The starting design was a nanobody modelled against a CDI immunity protein domain-containing protein from Myxococcaceae, with all three CDR loops at the interface. All structures and binding effects described here were predicted by computer, and none was measured in a laboratory.

Target sequence: MPRLSLVSDRDRLFPVQAFFNAINASEFVDTYRNLLNGIGYGFEGILSCEFPGSLDPWEERFDGVRFSIYEEEVIVDYSVFVRFALTWAQAHVKAWPEDKAELEAILKDLPGYLGL

Starting nanobody sequence: QVQLVESGGGLVQAGGSLRLSCAASGLTSNINFTGWFRQAPGKEREFVAAIFANGGTDYADSVKGRFTISRDNSKNTQYLQMNSLKPEDTAVYYCAALRLSFSSGSPPSLYWGQGTQVTVSS

The predicted pose of the binder on its target:
């Protein structure tokens, strides 16, 4: 069960935290719609989130979700990605309740979803 | 049309302080990442400090406890307070800003300033 908990070791999961910290409030819903459809984004060497299904044919395949910041990179299980996505969505809705309905629609089919 | 303008560099004695500023123009809001990188002669550019859209910060180990990044959104400006400066901090300091623009279909944009020299004499 250890891989289902978000480890507090900053160095291992920092790239995941950094990516979610970088999401602007004004683009939060649109960003989530893309991420939950497996569409990653970023600028390599600075900050990115990448999914296996969005790789070009010449790129090496990986399982999970790849997050990077500067020289640091981590590949996490989809379950870890979901846990982070739910955590940041809950914080966002607390500050912007008007986004709740749209975010719930994006998130409702995720494993372990219990509402925002 | 986005410009980043650094200021506040200069010559300072070891143990002294400087405050760098990075003012952005042509960009109203929604920066995902802003930060500072530095390059000393003969070395690769290295990360110094960053502040993310939600206010989270990060620092290189070599500057933790001495440098503080902050942001004034009303002025579209970020600051790097540099205390207890050492000769090893001597470098050109570059401001950087990243916009990922997920909602518009525009490509990501990475903006750099032209740099400001910091020289720490012993």
């Amino acid at each position: 069960m250890p891989r289902l908990s978000l480890v507090s070791d900053r160095d291992r999961l920092f790239p995941v935290q950094a990516f979610f910290n970088a999401i602007n409030a004004s683009e939060f819903v649109d960003t989530y719609r893309n991420l939950l459809n497996g569409i990653g984004y970023g600028f390599e060497g600075i900050l990115s989130c990448e999914f296996p299904g969005s790789l070009d044919p010449w790129e090496e395949r990986f399982d999970g979700v790849r997050f990077s910041i500067y020289e640091e990179e981590v590949i996490v299980d989809y379950s870890v990605f979901v846990r982070f996505a739910l955590t940041w969505a809950q914080a966002h809705v607390k500050a912007w309740p008007e986004d709740k309905a749209e975010l719930e629609a994006i998130l409702k089919d995720l494993p372990g979803y219990l509402g925002l | 049309q986005v410009q980043l303008v650094e200021s506040g560099g200069g010559l300072v004695q070891a143990g002294g302080s400087l405050r760098l500023s990075c003012a952005a123009s042509g960009l109203t809001s929604n920066i995902n990442f802003t930060g500072w990188f530095r390059q000393a002669p003969g070395k690769e550019r290295e990360f110094v400090a960053a502040i993310f859209a939600n206010g989270g910060t990060d620092y290189a180990d070599s500057v933790k406890g001495r440098f503080t990044i902050s942001r004034d959104n009303s002025k579209n400006t970020q600051y790097l307070q540099m205390n207890s400066l050492k000769p090893e901090d001597t470098a050109v300091y570059y401001c950087a800003a990243l916009r990922l623009s997920f909602s518009s279909g525009s490509p990501p944009s990475l903006y750099w300033g032209q740099g400001t020299q910091v020289t720490v004499s012993s």

Residues are numbered sequentially along each chain, not by an antibody scheme. CDR1 hydrogen-bonded to target Ala22, Asn24 and Ser26, while CDR2 lay along the target helix bearing Phe14, Ala18 and Asn21. CDR3 covered a largely hydrophobic surface that included target strand residues Tyr41, Phe43, Ile46 and Leu47. The binder's Phe33, Phe37 and Phe47 gathered around target Tyr70.

Trial 1 made the CDR2 mutation A53E, at an alanine that rested against target Ala22 and Asn24. Predicted binding was greatly reduced, and the variant could not be placed reliably on the target. The site probably lacked room for a long, charged side chain.

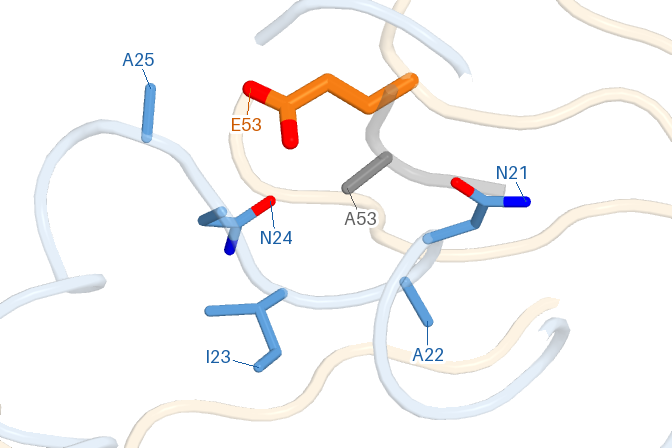
A53E near target Asn21 to Ala25, with the old side chain in gray, the new one in orange and target residues in blue. Dashes in these pictures mark polar contacts in a single prediction; a bond that most other predictions lack is treated as absent in the text.

Trial 2 tested N30T in CDR1, where the asparagine hydrogen-bonded to target Ser26 and made a backbone hydrogen bond with target Asn24. The variant ranked lower than the starting design. Threonine kept the backbone bond and added packing and another hydrogen bond to Asn24, but lost Ser26, perhaps because its shorter side chain could not reach that far.

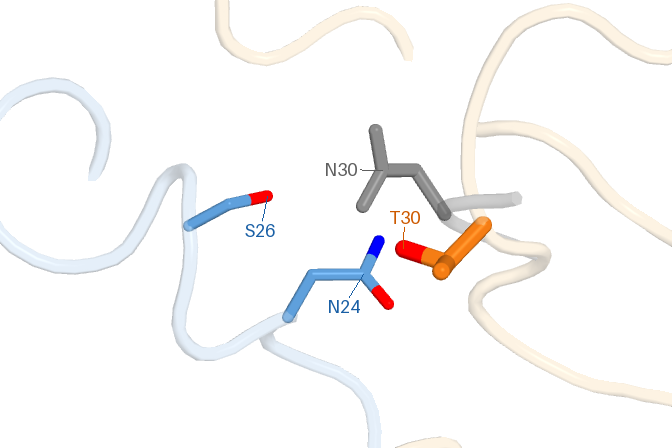
N30T beside target Asn24 and Ser26.

In trial 3, S106V replaced a CDR3 serine that had no stable contact with the target. Predicted binding was essentially unchanged, and the mutation was not kept. Valine also stayed off the target, and new contacts elsewhere, from binder Asn30 to target Glu27 and binder Ile31 to target Asn24, brought no evident benefit.

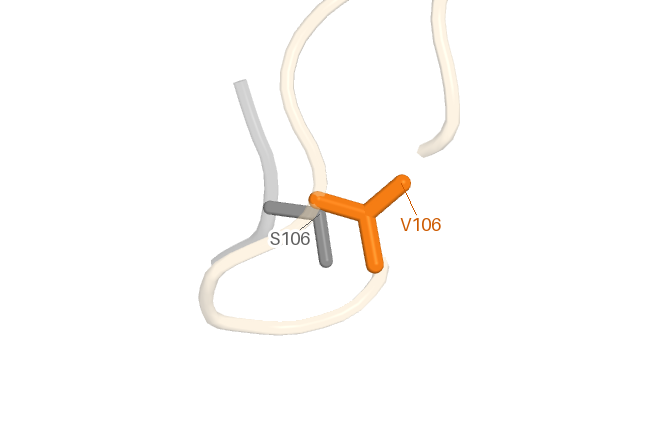
S106V, with no target residue near enough to be drawn.

Trial 4 introduced P107F at the neighbouring CDR3 proline, which likewise lacked a persistent target contact. Computed binding went down. Phenylalanine found no lasting partner, and binder Asn30 lost its hydrogen bond to target Ser26. Proline restricts the backbone, so it may have helped indirectly by holding the loop in shape.

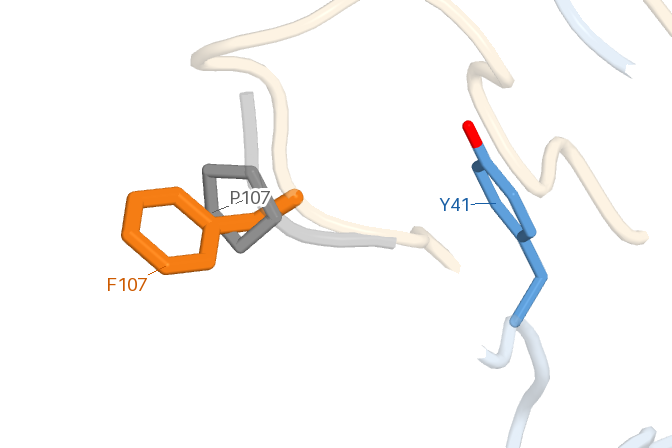
P107F with target Tyr41.

Trial 5 made L98D in CDR3, where leucine lay against target Phe43, Ile46 and Leu47. The variant came out far behind in the prediction, with no dependable binding arrangement. Aspartate probably gave up nonpolar packing while bringing a charge, costly to strip of water, to a hydrophobic patch.

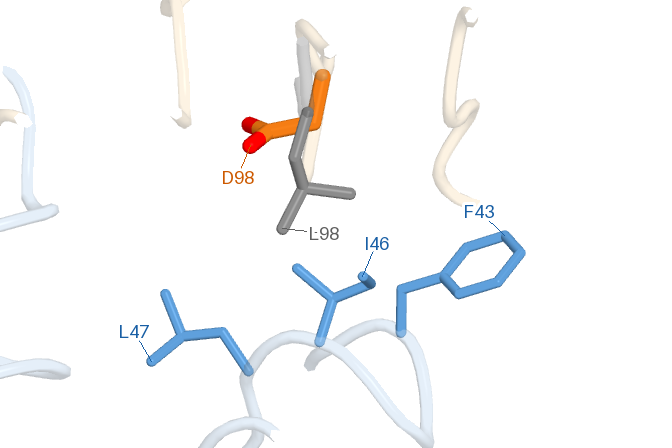
L98D laid onto the earlier design's pose, with target Phe43, Ile46 and Leu47.

In trial 6, L110Y changed another CDR3 leucine, which touched target Phe43 and Ile46. This design was expected to be a much weaker binder. Tyrosine touched the same residues, so the contacts did not explain the drop, although its larger, flatter ring may have fitted less well.

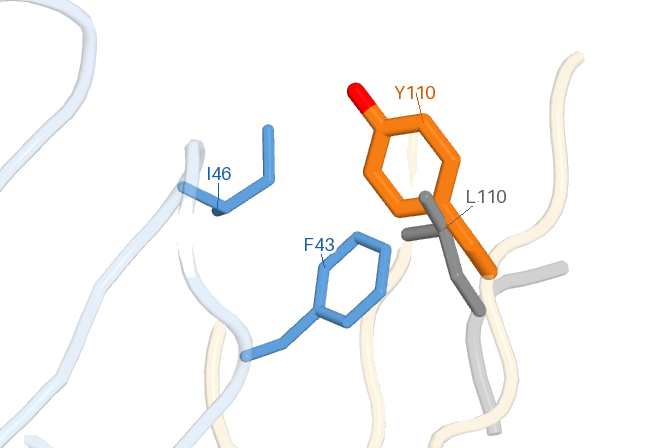
L110Y beside target Phe43 and Ile46.

Trial 7 tested G56A at a CDR2 glycine with no consistent target contact. Predicted binding was improved, and this design became the running best. Alanine packed against target Asn21, suggesting that its methyl group usefully extended the interface along the helix. It may also have made the loop less flexible.

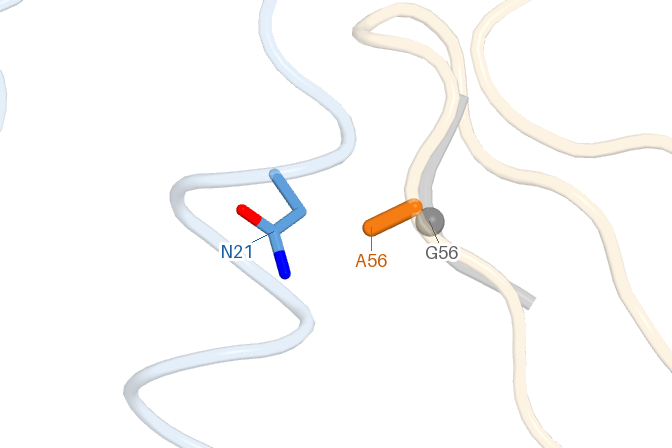
G56A beside target Asn21.

Trial 8 added F33M in CDR1, where the phenylalanine of the running best leaned on target Tyr70. Computed binding went up, and F33M was carried forward with G56A. Methionine kept the Tyr70 contact, and binder Phe52 gained one with target Phe14. The flexible, nonpolar side chain may have let nearby residues settle more closely than the rigid ring had allowed.

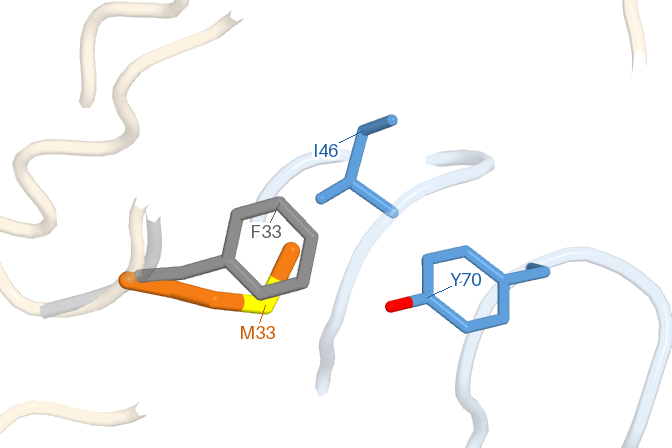
F33M with target Ile46 and Tyr70.

In trial 9, N32D altered a CDR1 asparagine that touched target Ala22 and hydrogen-bonded to its backbone. The variant ranked far lower than the running best and yielded no reliable model of the complex. Aspartate is similar in size but cannot donate a side-chain hydrogen bond, so a closely fitted amide interaction was probably lost.

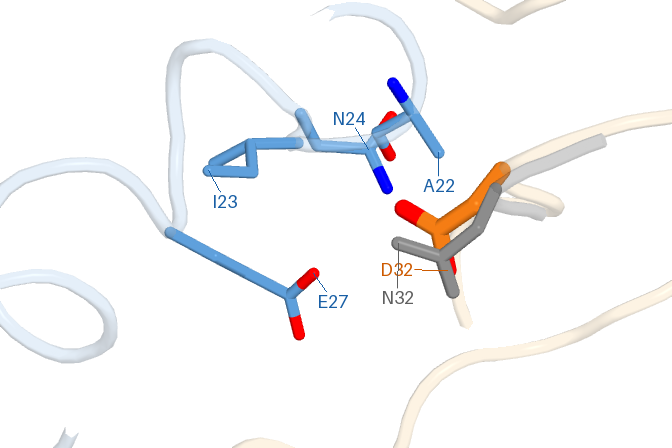
N32D laid onto the earlier design's pose, with target Ala22, Ile23, Asn24 and Glu27.

Trial 10 made I31P at a CDR1 isoleucine that only grazed target Asn24. It came out about level in the prediction and was not retained. Proline's contact with Asn24 was similarly slight. A new salt bridge between binder Arg99 and target Glu27 may have offset the contacts lost from binder Asn30 to target Ser26 and Glu27, and from binder Phe102 to target Ile23.

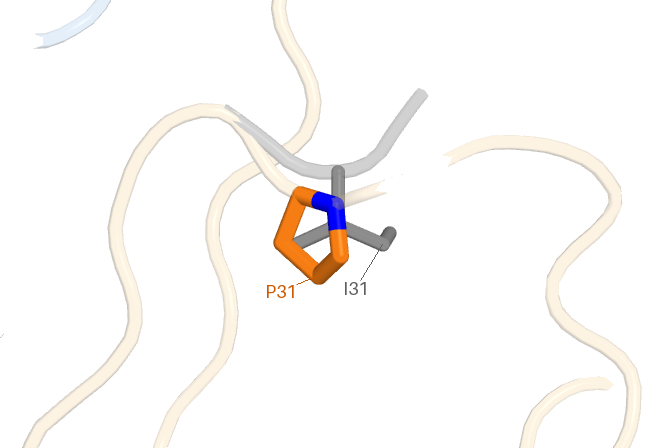
I31P, with no target residue close enough to be shown.

Trial 11 tested A53L at the CDR2 alanine, which sat against target Ala22 and Asn24 and now shared a backbone hydrogen bond with target Asn21. Computed binding went down sharply, and the binder's placement became uncertain. Since nonpolar leucine fared as glutamate had, size was a likelier cause than charge.

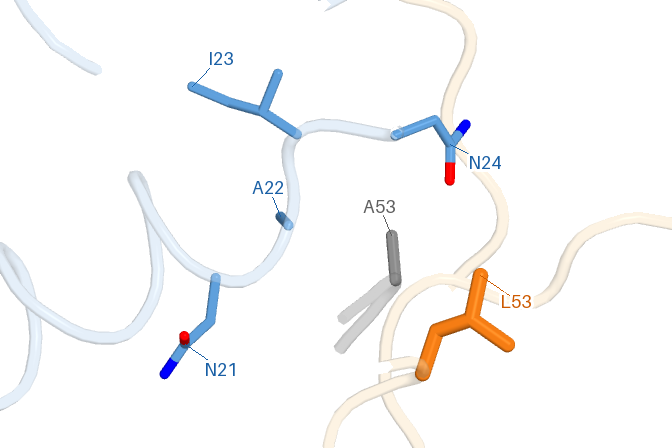
A53L near target Asn21, Ala22, Ile23 and Asn24.

In trial 12, D58N neutralized a CDR2 aspartate that formed a salt bridge with target Arg10 and touched target Phe14. Predicted binding was about the same, so aspartate stayed. Asparagine kept the Phe14 contact without the salt bridge, suggesting that the charge pair contributed little, as is common for those exposed to water.

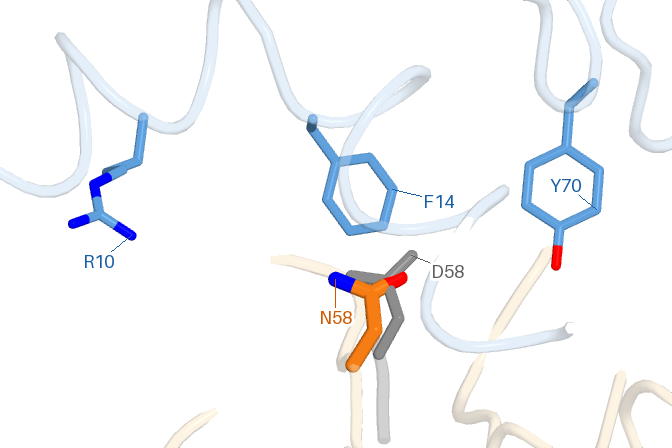
D58N with target Arg10, Phe14 and Tyr70.

Trial 13 introduced N54H in CDR2, where asparagine engaged target Asn21 through packing, a backbone-to-backbone hydrogen bond and a side-chain hydrogen bond. The variant fell far behind the running best in the prediction. Histidine still touched Asn21 and bonded to its backbone, but the binder shifted. Binder Asn30 lost target Asn24, Ser26 and Glu27, while binder Asn32, Ser101 and Phe102 gained contacts. The bulkier ring probably could not reproduce the original hydrogen-bond geometry.

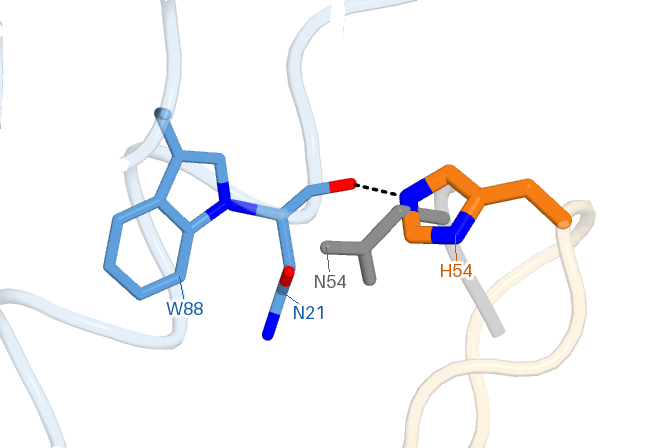
N54H with target Asn21 and Trp88.

Trial 14 made A50I at a CDR2 alanine that lightly brushed target Tyr70. Predicted binding was markedly reduced. Isoleucine had no sustained target contact, and binder Met33 and Phe47 both lost Tyr70. Binder Ser103 also left target Asp30, although binder Leu100 gained target Leu47. The branched side chain may have crowded the binder residues around Tyr70.

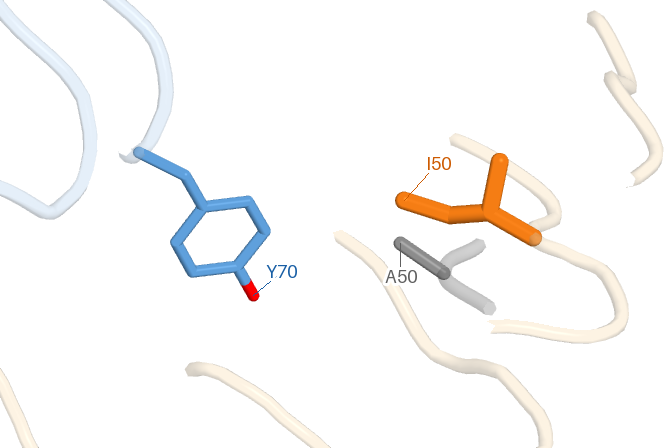
A50I with target Tyr70.

In trial 15, F52I replaced the CDR2 phenylalanine that spanned target Phe14, Ala18, Asn21, Ala22 and Ile69. The result was expected to be a far weaker binder, and no well-defined complex emerged. Isoleucine is also hydrophobic, but probably lacked the reach and flat surface needed to bridge helix and strand.

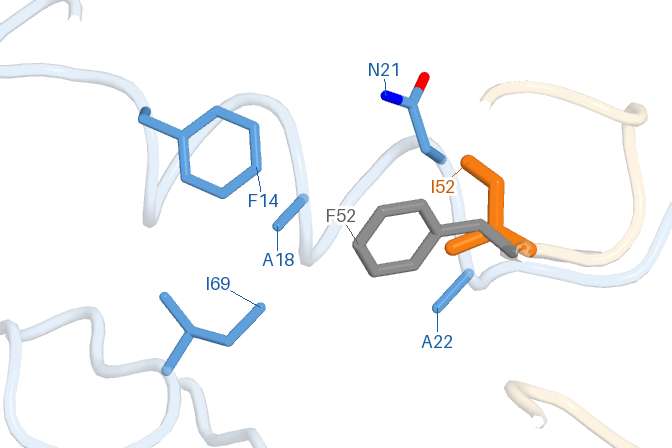
F52I laid onto the earlier design's pose, with target Phe14, Ala18, Asn21, Ala22 and Ile69.

Trial 16 tested F102M in CDR3, where phenylalanine nestled among target Phe19, Ile23, Glu27, Thr31 and Tyr41, with a backbone hydrogen bond to Tyr41. The variant came out ahead in the prediction and became the running best. Methionine preserved all these contacts and added backbone hydrogen bonds with target Glu27 and Asn34. Its slimmer, flexible side chain may have filled the site while letting the loop approach these polar partners.

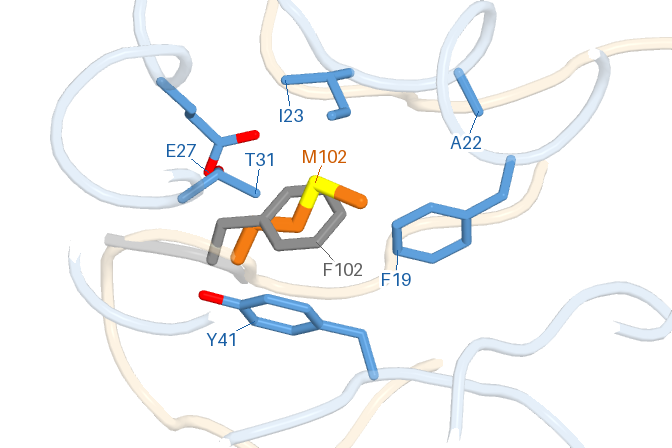
F102M among target Phe19, Ala22, Ile23, Glu27, Thr31 and Tyr41.

Trial 17 made N32Y at the CDR1 asparagine that lay against target Ala22 and bonded to its backbone. Computed binding went down steeply, leaving no trustworthy placement on the target. Together with N32D, this suggested that the site needed a compact hydrogen-bond donor, which neither replacement provided.

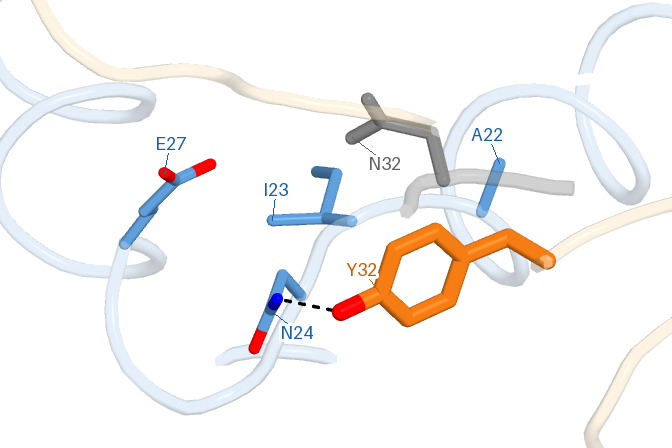
N32Y near target Ala22, Ile23, Asn24 and Glu27.

The best design overall carried G56A, F33M and F102M. It ranked far higher than the starting design, and its interface was predicted with confidence.

Final nanobody sequence: QVQLVESGGGLVQAGGSLRLSCAASGLTSNINMTGWFRQAPGKEREFVAAIFANGATDYADSVKGRFTISRDNSKNTQYLQMNSLKPEDTAVYYCAALRLSMSSGSPPSLYWGQGTQVTVSS

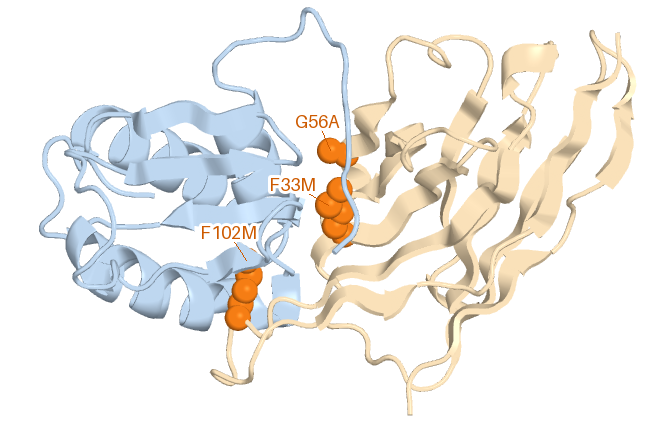
The whole final complex, with the target in pale blue, the binder in pale orange and the side chains changed by F33M, G56A and F102M as orange spheres.

Around target Asn21 to Ser26, the predictions favored a close fit with specific hydrogen bonds: asparagines at binder positions 30, 32 and 54, small alanines at 53 and 56, and the aromatic Phe52 reaching across to target Ile69. Over the hydrophobic patch at target Phe43, they favored leucines at binder positions 98 and 110. Flexible methionine was preferred to phenylalanine at binder position 33, against target Tyr70, and at 102, between target Phe19 and Tyr41. Binder positions 31, 58 and 106 tolerated the substitutions tried, without gain. In the binder, the predictions argued against added bulk at 50, 53, 54 or 110, a negative charge at 32 or 98, and an aromatic ring in place of Asn32 or Pro107.